The site on protein RhiA from Saccharothrix poses a mixed chemical problem: an exposed strand offers backbone hydrogen bonds, while nearby prolines and aromatic rings lie among polar and charged groups. A binder must cover the nonpolar surface without leaving polar atoms stranded.

Target sequence: MPTKYSLTVRNESTQFQDLCVYQEPVDLGVRNAMSLAWLTAPAWPHTTVTFEWSLDYCFAWSYTGTLKPGTRFRAQQVQQANPQDLTSNQVLFDYADGAHRFVPGKAFGIPELGNLYIRELPTVPADGAAVGIGMSNSGVFAVQAQPNENLVFSPHPSYWLTAGTFAHGEVLDIEQISNSVELQYNAGFQMTAVLNPDNTWTVNSGTQSIAA

Starting 69-residue minibinder: DDDDDDDDGKMKIRIYFDFDDFLKWFKRASPGASPEERKRLFEEFLRKFEYYFFDQSFDSGFEYEFIRR

Predicted starting complex, target first:
Amino acid sequence: MPTKYSLTVRNESTQFQDLCVYQEPVDLGVRNAMSLAWLTAPAWPHTTVTFEWSLDYCFAWSYTGTLKPGTRFRAQQVQQANPQDLTSNQVLFDYADGAHRFVPGKAFGIPELGNLYIRELPTVPADGAAVGIGMSNSGVFAVQAQPNENLVFSPHPSYWLTAGTFAHGEVLDIEQISNSVELQYNAGFQMTAVLNPDNTWTVNSGTQSIAA
Amino acid sequence: DDDDDDDDGKMKIRIYFDFDDFLKWFKRASPGASPEERKRLFEEFLRKFEYYFFDQSFDSGFEYEFIRR
């Protein structure tokens, strides 16, 4: 049973918010990777939202057109991955019979634990899709797909929360996000955040009363 | 203790919606609210609800659970 992380968010501002949990790349290894709006949820004023996830990595790809901030990554395929398992930490990305797909195979000559590998085969059309990795079956990081490229992701989860106007899978411009807060699960697997009436965040580790 | 067979890695997001609090927020446009402003606010609510409940559930593989008090 994978460990479950939780985040409970209460919107105490006066406006509707799209809540967005995203991850920041930290020594990811793929320098041009773009963060996606990984988890989103509606929060009308005085609404409480609970997110739960686990460290279940996946490979994911999407038809996106040009990958840029505001583009929507809507995964066409999600495939389970495990950076701690050499039999499931790599995948090939192929285009055949008019469709992109992940196929099994050796992506890297000497794969290492802690990494996720995607080998983009010569068949892949340039700029025809976006490809990357996700967590809990939702995309986290993506790049524009290119033929004959090898992607080596070294994931180190760094979770962030923001509120505003977001759609799930939206490519984020994280340098333009002005009101975000890092979620540090140092003291456990449960956190609570409140968006205050003045649009500041109050974040606490540990248990809050479970809404019932 | 729920036997949930759709654990294909689908993420469940629970939204605890207090209907009384929503009505208070919605009514705060009074007494200056025109019928047009009330209609616009309601349409915005419906659009966001529709997006998350129907469009997002279809596109993302998430399950949004609206839990009403």

In the starting model, the binder's first strand pairs with the target at Thr48 and Thr50. Its two helices flank target Trp44, and the second continues toward target His168. All structures and outcomes here are computational predictions, untested by experiment. Each round mutates the best design so far and is compared with it.

## Round 1

M11A + R28E is predicted to improve binding and is carried forward. In the loop before the binder's first strand, Ala11 keeps methionine's contact with target Leu39 but loses Glu52 and Trp53. Binder Lys12 gains backbone pairing with target Glu52, so the smaller neighbor may let the strand settle closer. In the first helix, Arg28 only grazes target His46 and Glu28 makes no lasting contact. Neither mutation is isolated.

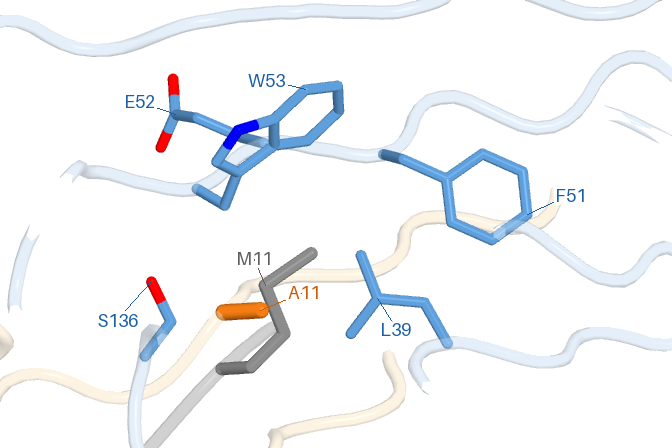
M11A near target Leu39, Glu52 and Trp53, with the old side chain gray, the new one orange and target residues blue. Each close-up shows one of several predicted models, with close polar atoms joined by dashes; the text counts only contacts that most of the models share.

## Round 2

F49Y + Y51L, both in the binder's second helix, underperforms in silico and is dropped. Tyr49 gains packing against target Pro42 and Trp44. Leu51, however, loses tyrosine's contact with target Ala167 and its hydrogen bond to the His168 backbone, and binder Gln56 also releases His168. These losses plausibly outweigh the gain.

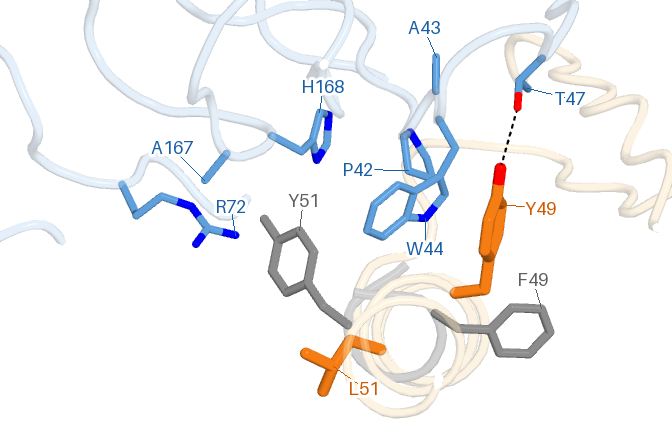
F49Y + Y51L with target Pro42, Trp44, Ala167 and His168.

## Round 3

K10Q + I15Y is predicted to be harmful and is discarded. The binder's loop loosens from target Asn137. On the strand, Tyr15 keeps isoleucine's contacts with target Pro42 and Val49 and adds Ala41, but binder Trp25 loses its hydrogen bond to the target Thr14 backbone. The larger ring may displace its surroundings, although K10Q could also contribute.

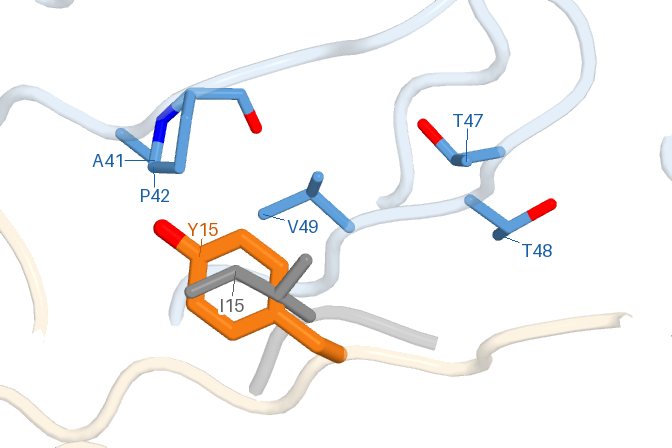
I15Y beside target Ala41, Pro42 and Val49.

## Round 4

F45Q is superior by the score and is kept. In the binder's second helix, phenylalanine packing against target Trp44 gives way to a glutamine hydrogen bond. Tryptophan has a polar ring NH, and an amide partner may suit it better than another hydrophobic ring. The gain comes despite a lost salt bridge between binder Lys48 and target Asp18.

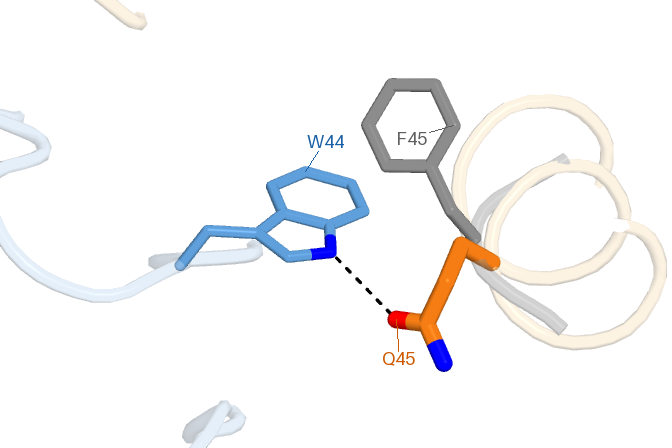
F45Q next to target Trp44.

## Round 5

K12M + R14K is predicted to be harmless but brings no gain, so it is not retained. These binder strand positions still pair with target Glu52 and Thr50, respectively. Their hydrogen bonds use main-chain atoms, which probably explains the tolerance.

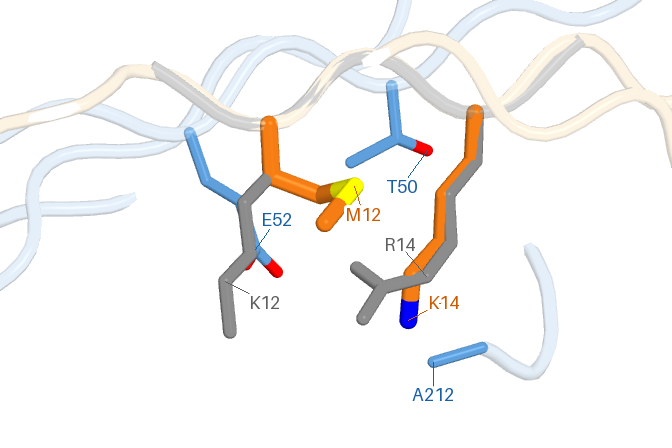
K12M + R14K opposite target Glu52 and Thr50.

## Round 6

Y16E scores about level with the best design so far, which stands. Like tyrosine, binder Glu16 pairs with the backbone of target Thr48 and rests against that residue. The aromatic ring appears dispensable.

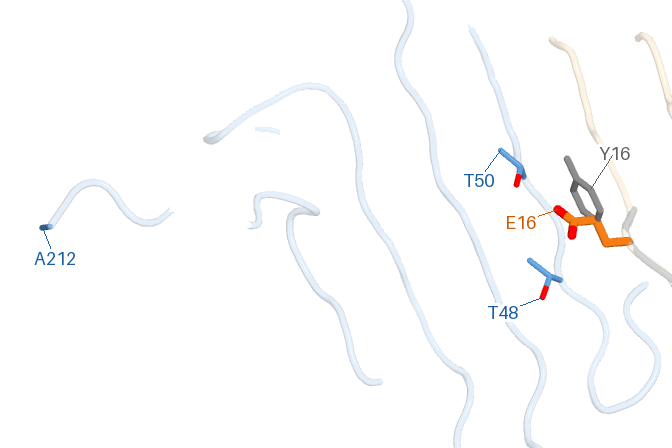
Y16E near target Thr48 and Thr50.

## Round 7

G9R + K12N + F17I is predicted to impair binding and is set aside. The binder shifts: Asn12 meets target Ser136, and binder Arg14 takes over the pairing with target Glu52, suggesting a slipped strand. Arg9 finds no stable partner where glycine brushed the target, while Ile17 adds target Pro42 and Val49 to its Trp44 contact. No single mutation can be blamed.

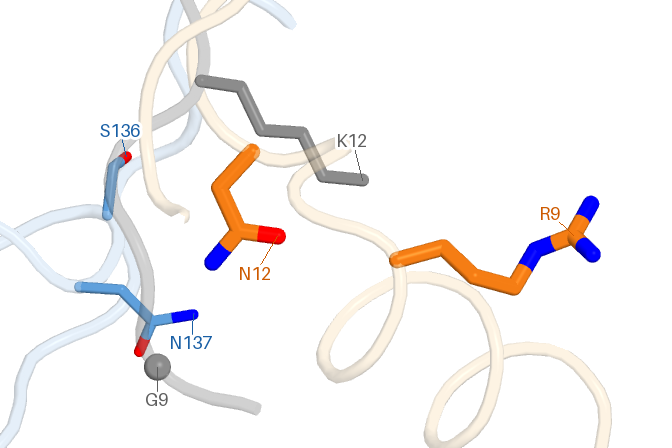
G9R + K12N near target Ser136 and Asn137, with the old binder laid onto the new pose.

## Round 8

Y16F + Y52L is inferior by the score and is not kept. Binder Phe16 preserves the contacts with target Thr48. In the second helix, Leu52 retains only target Pro42, losing tyrosine's packing on Thr40 and Ala41 and its hydrogen bond to Asp18. Binder Tyr51 also loses its bond to target His168. Since position 16 tolerates even glutamate, Y52L is the likelier cause.

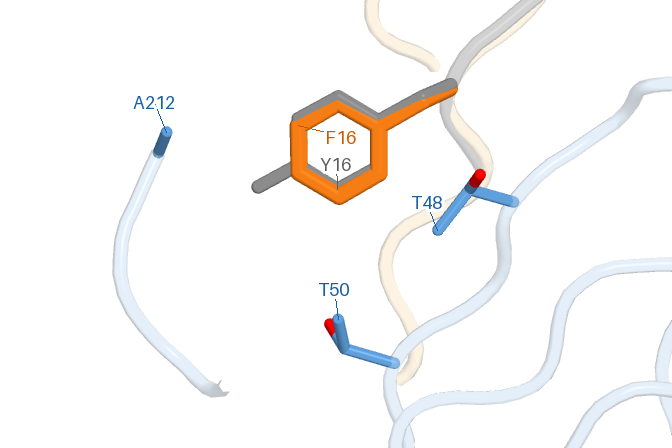
Y16F beside target Thr48 and Thr50.

## Round 9

Y16E + Y51D + R69N underperforms in silico, leaving the best design so far unchanged. Binder Asp51 loses tyrosine's hydrogen bonds to target Arg72 and the His168 backbone, perhaps because it is too short. Terminal Asn69 gives up only a glancing contact with target His46. Y16E alone is neutral, so suspicion falls mainly on position 51, as in round 2.

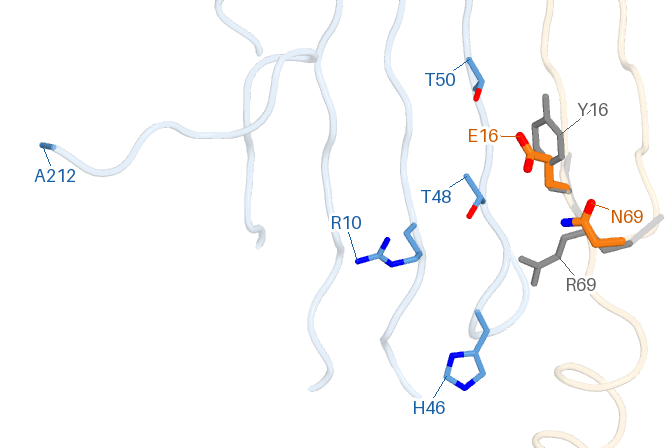
Y16E + R69N with target His46, Thr48 and Thr50.

## Round 10

F17I + F49L + Q56V is predicted to be helpful and becomes the best design so far. Binder Ile17 keeps phenylalanine's contact with target Trp44, Leu49 turns a marginal contact with that ring into packing, and Gln45 now packs there too. Binder Val56 stays against target His168 without glutamine's hydrogen bond. Smaller aliphatic side chains may fit more closely around Trp44, but the credit cannot be divided.

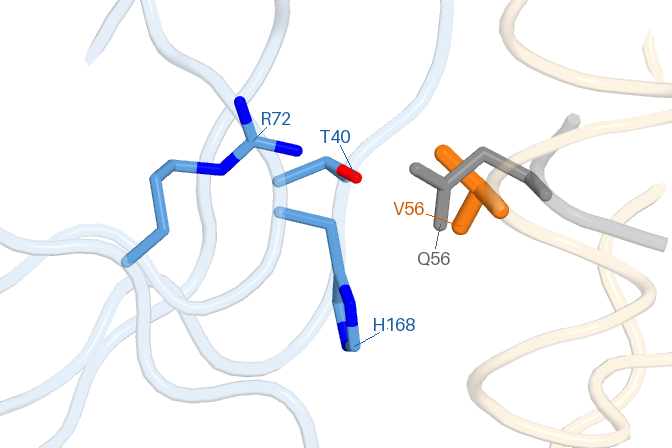
Q56V near target Thr40, Arg72 and His168.

## Round 11

G9R + Y16E leaves predicted binding essentially unchanged and is not adopted. Binder Arg9 packs against target Asp56 and Gln80, firmer contact than glycine made, while Glu16 keeps the backbone pairing with target Thr48 but loses its packing. Arginine at position 9 is thus tolerated here, unlike the combination in round 7.

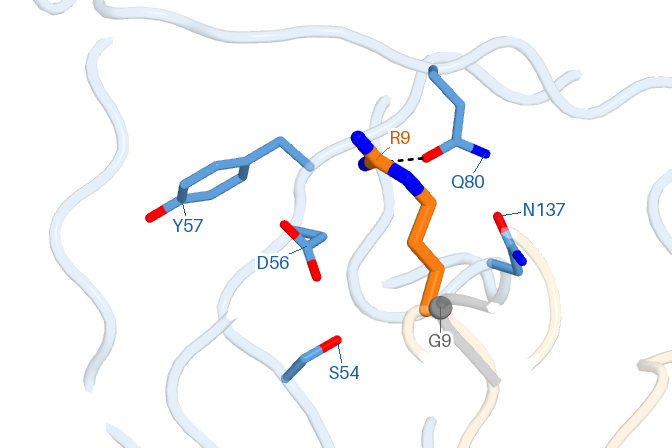
G9R near target Asp56, Gln80 and Asn137.

## Round 12

R14K is neutral in silico and is not carried forward. Binder Lys14 preserves both arginine's positive charge and the main-chain pairing with target Thr50, consistent with round 5.

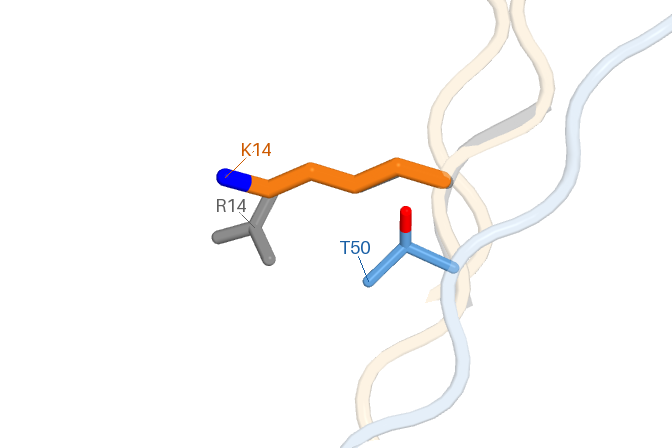
R14K opposite target Thr50.

## Round 13

Y16E, now on the round 10 design, is again predicted to be harmless, without earning a place. Binder Glu16 loses side-chain packing on target Thr48 but retains backbone pairing, apparently the more important interaction.

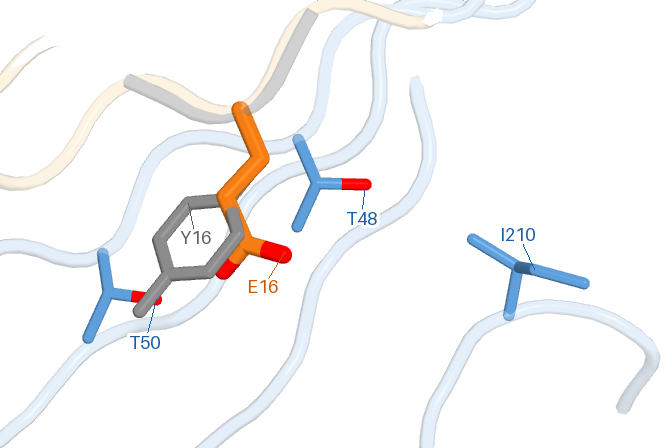
Y16E with target Thr48, Thr50 and Ile210.

## Round 14

R14K + W25Y is predicted to impair binding and is dropped. Because R14K alone is neutral and its strand pairing persists, W25Y is the probable cause. In the binder's first helix, Tyr25 still covers target Trp44 and Pro45 but loses tryptophan's hydrogen bond to the target Thr14 backbone. Binder Gln45 also stops packing on Trp44.

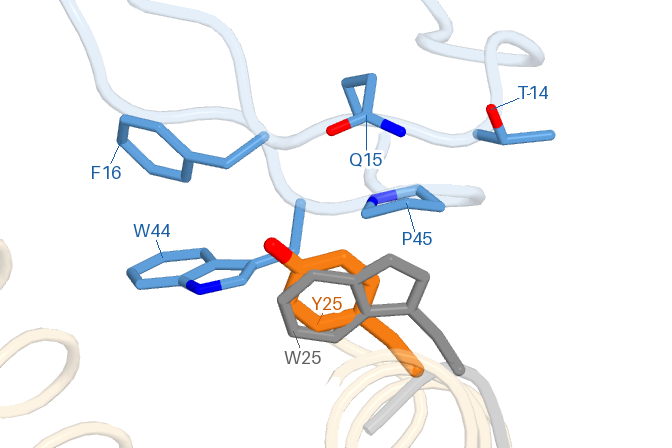
W25Y among target Thr14, Trp44 and Pro45.

## Round 15

D6E + K12N is neither superior nor inferior by the score and is not retained. Neither acid at binder loop position 6 holds a contact, and Asn12 maintains backbone pairing with target Glu52. Asparagine here therefore need not cause the shift seen in round 7.

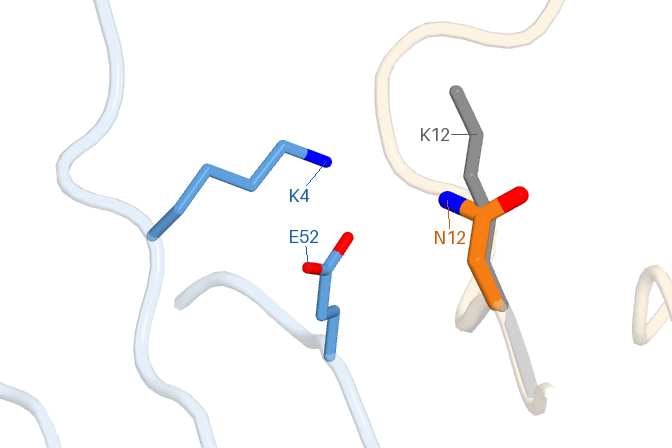
K12N near target Lys4 and Glu52.

## Final design and site preferences

The best design overall comes from round 10 and carries M11A + F17I + R28E + F45Q + F49L + Q56V. It is far superior to the start by the score, with a confidently predicted interface.

Final sequence: DDDDDDDDGKAKIRIYIDFDDFLKWFKEASPGASPEERKRLFEEQLRKLEYYFFDVSFDSGFEYEFIRR

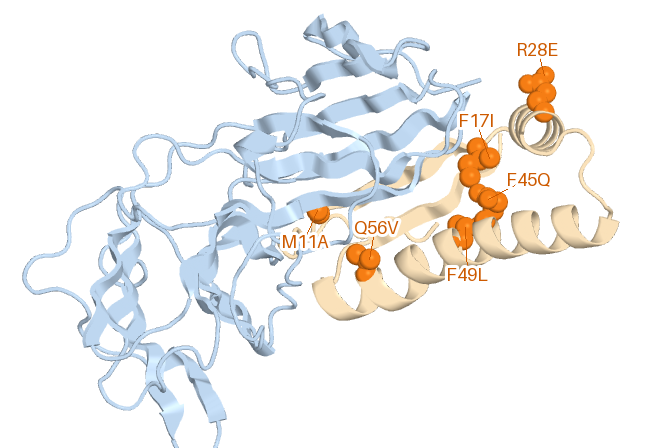
The final complex, with the target pale blue, the binder pale orange and side chains differing from the start as orange spheres.

The predictions favor a binder strand paired through positions 12, 14 and 16 with target Glu52, Thr50 and Thr48. These positions tolerate the side chains tried as long as the register holds. Between them, binder Ile13 and Ile15 pack on target Phe51, Pro42 and Val49.

Around target Trp44, the models prefer a hydrogen-bonding glutamine at binder position 45, with aliphatic Ile17 and Leu49 as part of a favorable combination. They also favor aromatics that both pack and hydrogen-bond: binder Trp25 toward the target Thr14 backbone, Tyr51 toward the His168 backbone and Tyr52 toward Asp18. Replacing these aromatics, enlarging Ile15 or shifting the strand accompanies poorer predicted binding and is best avoided.